# Designing a nanobody against HesB

The target is the Fe-S cluster assembly protein HesB from Microbacteriaceae: MLTISENAATIIKGLVNQIELENDAGLRIGTKPDDAKGLGLAIAPAPNEGDQVVERDGSRVFLDPAAAPELTDKELDALIDGDTFRFSLRTRS

The starting nanobody, numbered sequentially along its chain: QVQLVESGGGLVQAGGSLRLSCAASGSIFNILAMGWYRQAPGKQRELVAAILSDGTTKYADSVKGRFTLSRDNAKNTVYLQMNSLKPEDTAVYYCNVLMNRRYWGQGTQVTVSS

All structures and binding effects here come from computed models of the complex, not from measurements.

## CDR3 and the target's D83 to F85 stretch

Q: Round 1 makes R101T in the binder's CDR3, where the arginine forms a salt bridge with target D83 and rests against D83 and T84. Gain, loss or no change?

A: A predicted loss, so the starting design remains the running best. Threonine still touches T84 and hydrogen-bonds to the D83 backbone, but this apparently cannot make up for the arginine's charge and reach.

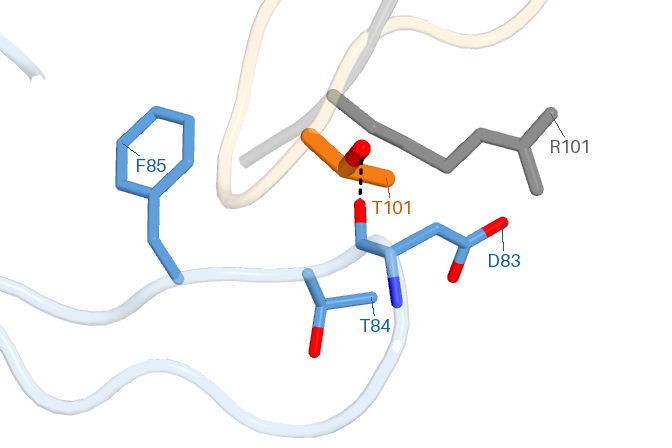
R101T beside target D83, T84 and F85, with the old side chain gray, the new one orange and target residues blue. Dashes in these pictures mark polar contacts in a single prediction; the discussion ignores those that don't recur across predictions.

Q: Binder A33, in CDR1, touches target I19, while N100, in CDR3, shares a backbone-to-backbone hydrogen bond with target F85. Would A33M with N100L be considered affinity-maturing?

A: No, the pair sharply erodes predicted affinity and is dropped. The model finds no reliable binding arrangement. Methionine may crowd I19, or leucine may suit the strand edge poorly, but the two effects cannot be separated.

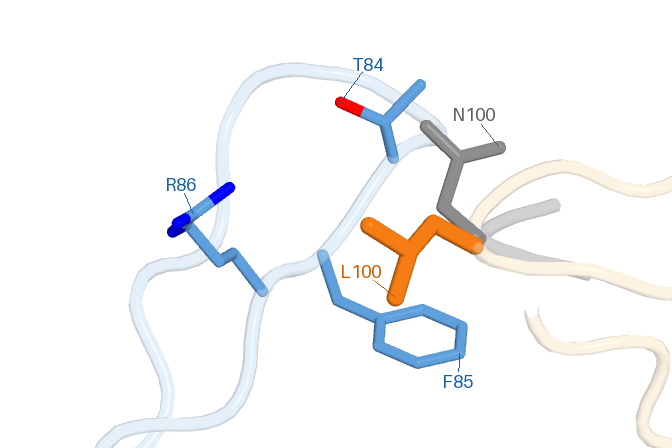
N100L near target T84, F85 and R86, with the variant laid onto the earlier design's pose.

## CDR1 and the hydrophobic strands

Q: L32Y replaces a CDR1 leucine that leans on target I43. Which binds more strongly, the variant or the running best?

A: The variant is predicted to be stronger and becomes the running best. Tyrosine reaches target L41, A42, I43, F85 and F87, and binder N30 gains a hydrogen bond to the L41 backbone. The broad ring probably fills a hydrophobic patch that leucine only partly covers.

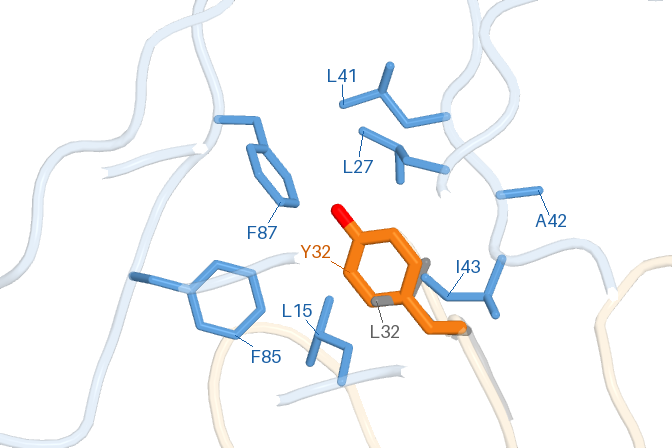
L32Y among target L41, A42, I43, F85 and F87.

Q: The next round combines Y32V, at the tyrosine spanning that patch, with S53F, at a CDR2 serine that grazes target A42. Does this help or harm?

A: It harms predicted binding badly, and both substitutions are discarded. No dependable pose emerges. Valine is probably too short to cover the patch, though a bulky phenylalanine at 53 could also be responsible.

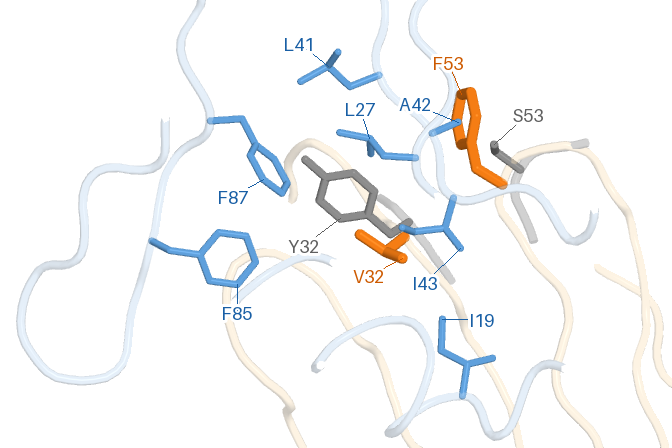
Y32V and S53F with target L41, A42, I43, F85 and F87.

## CDR2 and the surface from I19 to P45

Q: In the running best, binder L52 sits against target I19, and T56 brushes target P45. A quick check on L52V with T56G: gain, loss or wash?

A: A predicted loss, so neither is kept. Valine touches I19 and I43, and glycine stays marginally in contact with P45. Binder S53 gains a hydrogen bond to the target's I43 backbone and binder D54 meets A44, but Y32 loses target A42. The contacts do not clearly explain the decline, although glycine may loosen the loop.

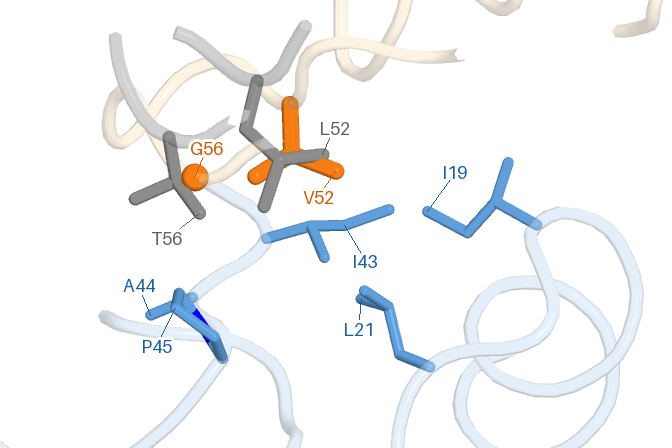
L52V and T56G near target I19, I43, A44 and P45.

Q: L52R puts a charged side chain in place of that same leucine against target I19. Is that a gain, a loss or no change?

A: A large predicted loss, and leucine stays. Arginine contacts target V16, I19 and I43 and hydrogen-bonds to N23 and the V16 backbone, but the whole binder shifts. Binder Y32 trades target L41 and A42 for L15 and a hydrogen bond to the F85 backbone, while binder N30 loses its bond to L41. Accommodating a long, charged group seems to pull CDR1 from its seat.

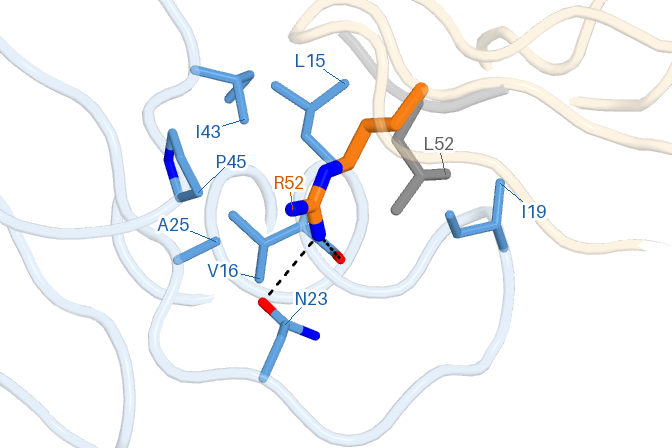
L52R near target V16, I19, N23 and I43, with the old binder laid onto the new pose.

Q: Binder L52 touches target I19, and N100 now rests on target T84 as well as bonding to the F85 backbone. Would L52I with N100Y mature affinity?

A: No, predicted affinity falls steeply and the pair is set aside. Isoleucine reaches target I19, L21, I43, A44 and P45, while tyrosine keeps the backbone bond but loses T84. That lost contact may matter, yet neither substitution is isolated. A wider spread of contacts does not guarantee a better design.

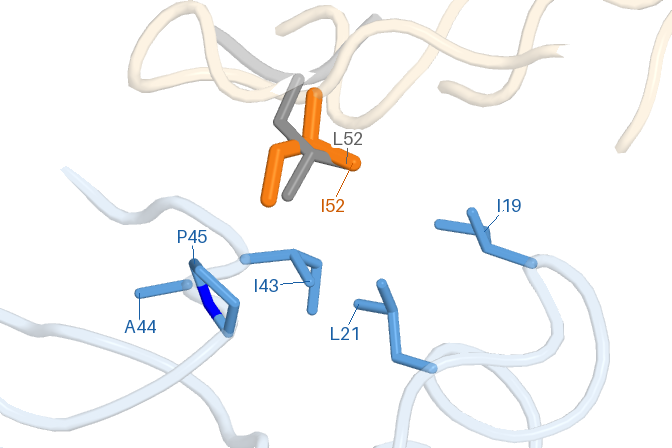
L52I among target I19, L21, I43, A44 and P45.

Q: A33S alters the binder alanine against target I19, and S53D the serine skimming target A42. How does this variant rank against the running best?

A: The running best is predicted to bind far more strongly and stays. The variant cannot be placed with confidence. Both substitutions add polarity beside nonpolar target residues, which could cost bound water without supplying a partner in return.

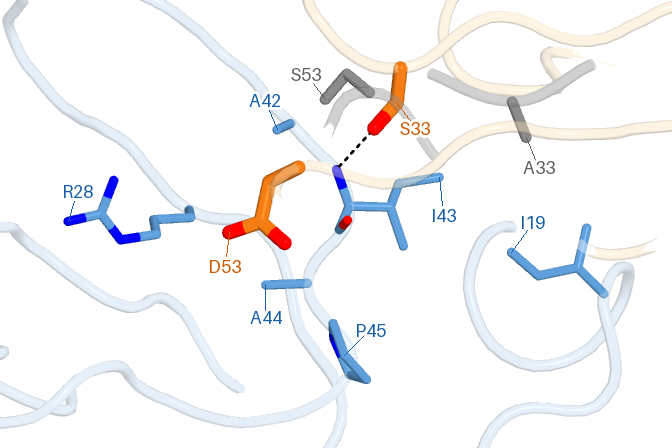
S53D and A33S near target I19, A42 and I43.

Q: Binder K58, in CDR2, lies along target E20 and hydrogen-bonds to its backbone. Put plainly, does K58H help or harm?

A: It does severe harm in the prediction, so lysine is retained. The complex has no trustworthy pose. Histidine is shorter and mostly uncharged, and probably cannot reproduce lysine's hold on this acidic loop.

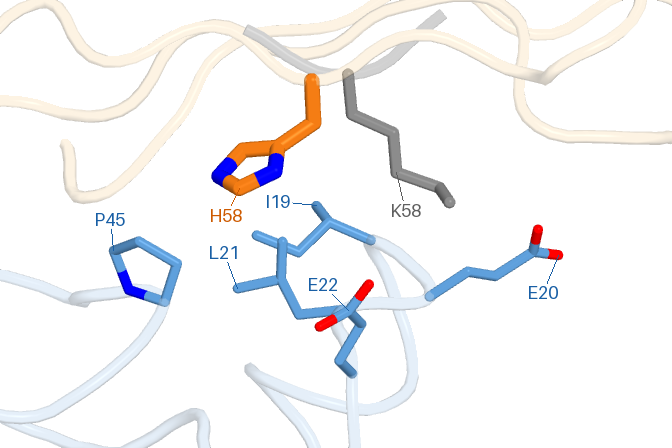
K58H beside target I19, E20, L21 and E22.

## Around the target helix

Q: In CDR3, binder L98 nestles against target L15 and I19, and R101 contacts D83 and T84, with a salt bridge to D83. Are L98F and R101I together a gain, a loss or a wash?

A: A large predicted loss, and neither carries forward. Phenylalanine adds target Q18 to the leucine's contacts, while isoleucine touches D83 and T84 without the salt bridge. Losing the charge fits the R101T result, but the ring may also be too big beside the helix.

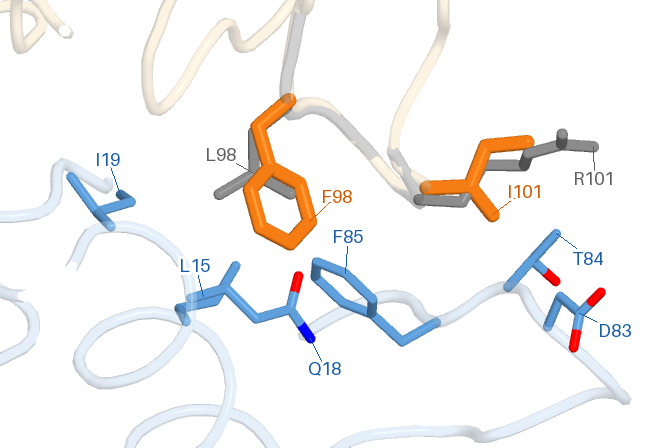
L98F and R101I with target L15, Q18, I19, D83 and T84.

Q: Y32W enlarges the binder ring covering target L41, A42, I43, F85 and F87, while A33G removes the methyl group against target I19. Gain, loss or no change?

A: A heavy predicted loss, leaving the running best as it is. No convincing binding mode is found. Tryptophan may overfill the patch, or glycine may give up packing and loop rigidity.

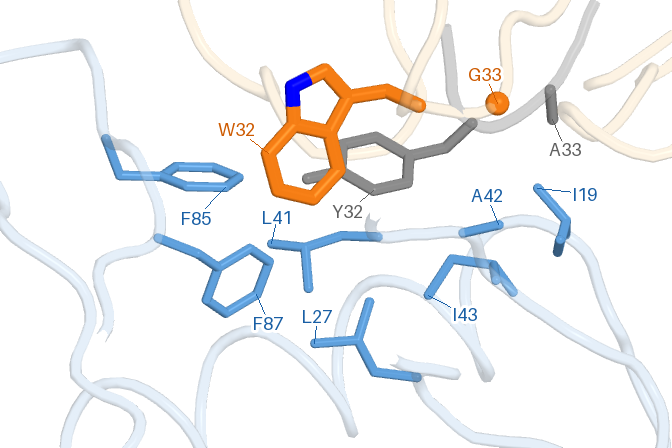
Y32W and A33G near target I19, L41, I43, F85 and F87.

Q: L52V returns, now with S53T, at the binder residues that meet target I19 and lightly touch A42, respectively. Is this an affinity-maturing change?

A: No, predicted affinity erodes and the pair is rejected. Threonine settles against A42, but valine only skims I19 and I43, and binder L98 loses I19. Thinner coverage of I19 may contribute here, although valine always comes with a second substitution and cannot be blamed alone.

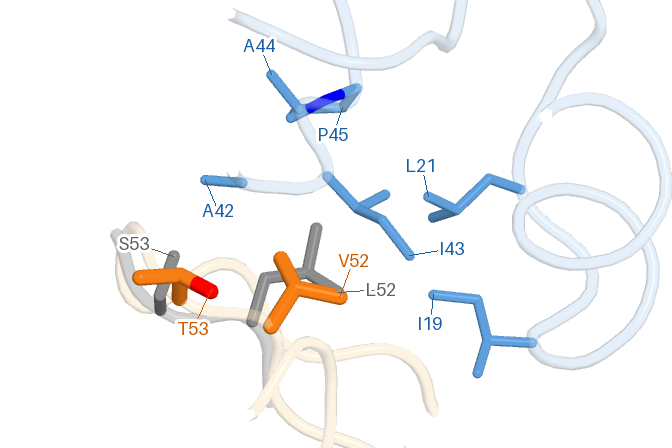
L52V and S53T near target I19, A42 and I43.

Q: Binder A50, in CDR2, just reaches target I19, and R102, in CDR3, lies against target Q18 and hydrogen-bonds to it. Which binds more strongly, A50P with R102H or the running best?

A: The variant appears stronger in the model and becomes the running best, joining both substitutions to L32Y. Proline sits against I19 and histidine keeps a hydrogen bond to Q18. Binder L47 also gains target I19, L52 leaves I19 and picks up A44, and K58 exchanges its packing against E20 for a salt bridge with E22. Binder Y37 loses its bond to the Q18 backbone. A snugger fit around I19 and the new charge pair are plausible reasons, but neither substitution can take sole credit.

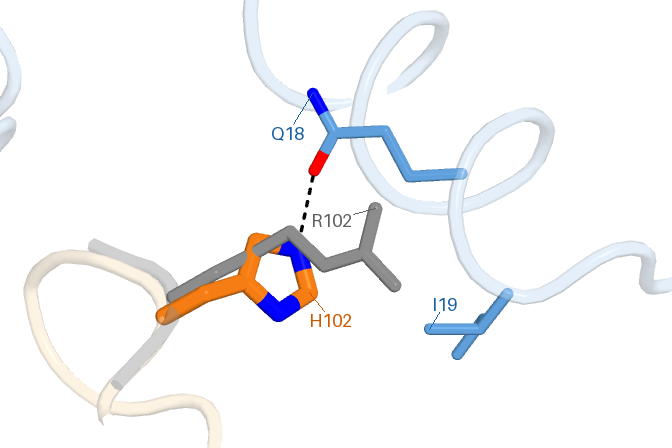
R102H beside target Q18 and I19.

## The strands and the acidic loop

Q: N100S shortens the binder asparagine that rests on target T84 and pairs with the F85 backbone. Does it help or harm?

A: It harms predicted binding, so asparagine stays. The backbone bond survives, since it needs no particular side chain, but the T84 contact disappears. Tyrosine also loses that contact, suggesting that asparagine's size and shape suit this spot.

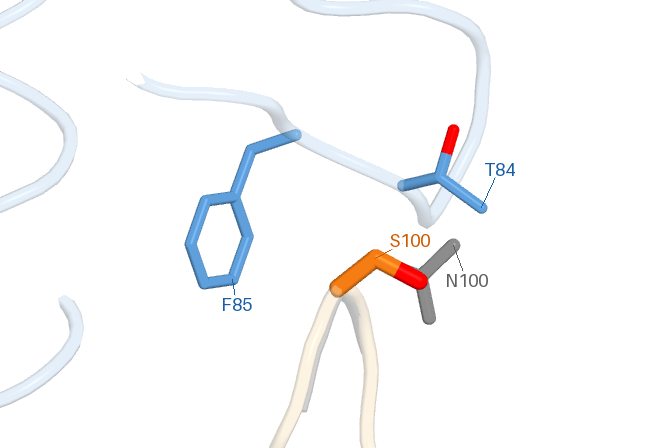
N100S beside target T84 and F85.

Q: Binder K58 now bonds to the target's E20 backbone and pairs with E22, while L98 touches target L15. A quick check on K58E with L98V: gain, loss or wash?

A: A large predicted loss, and both are dropped. Glutamate makes no lasting target contact, and valine hardly reaches L15. Binder Y37 regains its bond to the target's Q18 backbone and H102 leans on Q18, evidently without compensating. Repulsion from the acidic loop is a likely factor, though the shorter valine may contribute.

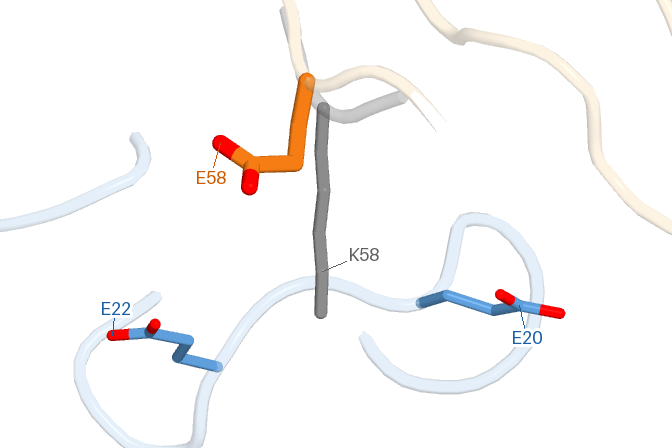
K58E near target E20 and E22.

Q: Y32M puts a flexible chain in place of the binder ring lying across target L41, A42, I43, F85 and F87. Gain, loss or no change?

A: A large predicted loss, so tyrosine stays. Methionine keeps L41, I43 and F87 but misses A42 and F85, and binder K58 loses its salt bridge with target E22. Like leucine, it is hydrophobic but seems to lack the breadth this patch needs.

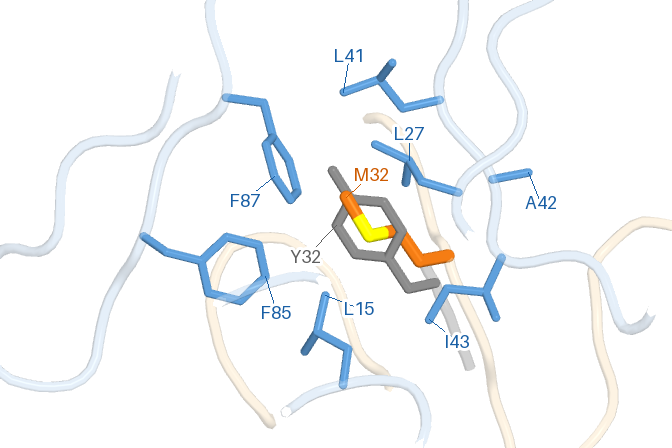
Y32M among target L41, A42, I43, F85 and F87.

## What the target wants from a binder

The best design overall carries L32Y, A50P and R102H, and is predicted to bind far better than the start, with a confidently modelled interface: QVQLVESGGGLVQAGGSLRLSCAASGSIFNIYAMGWYRQAPGKQRELVAPILSDGTTKYADSVKGRFTLSRDNAKNTVYLQMNSLKPEDTAVYYCNVLMNRHYWGQGTQVTVSS

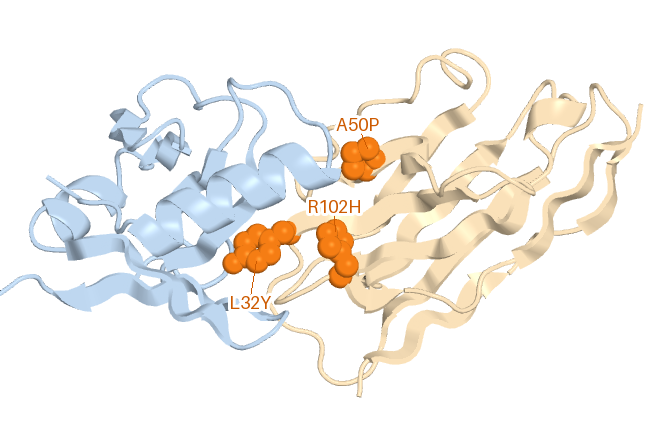
The whole final complex, with the target pale blue, the binder pale orange and side chains that differ from the start as orange spheres.

The predictions favor tyrosine at binder position 32, covering the target's hydrophobic strands, with N30 bonding to the L41 backbone. Around target I19 they favor compact nonpolar packing from L47 and P50, the proline having been tested only together with H102, which hydrogen-bonds to target Q18. Leucine remains the preferred choice at 52, against target L21, I43 and A44, and at 98, against L15.

At the polar edges, the models favor lysine at 58 for the target's E20 and E22 loop, and asparagine at 100 beside target T84 and F85. Arginine is preferred at 101, although the final model shows it resting on target D83 and T84 without the earlier salt bridge.

The predictions argue against methionine at 32, arginine at 52, histidine at 58, serine at 100 and threonine at 101. More tentatively, since these were tried only in pairs, they discourage valine or tryptophan at 32, an acid at 58, and replacing the small A33 and S53.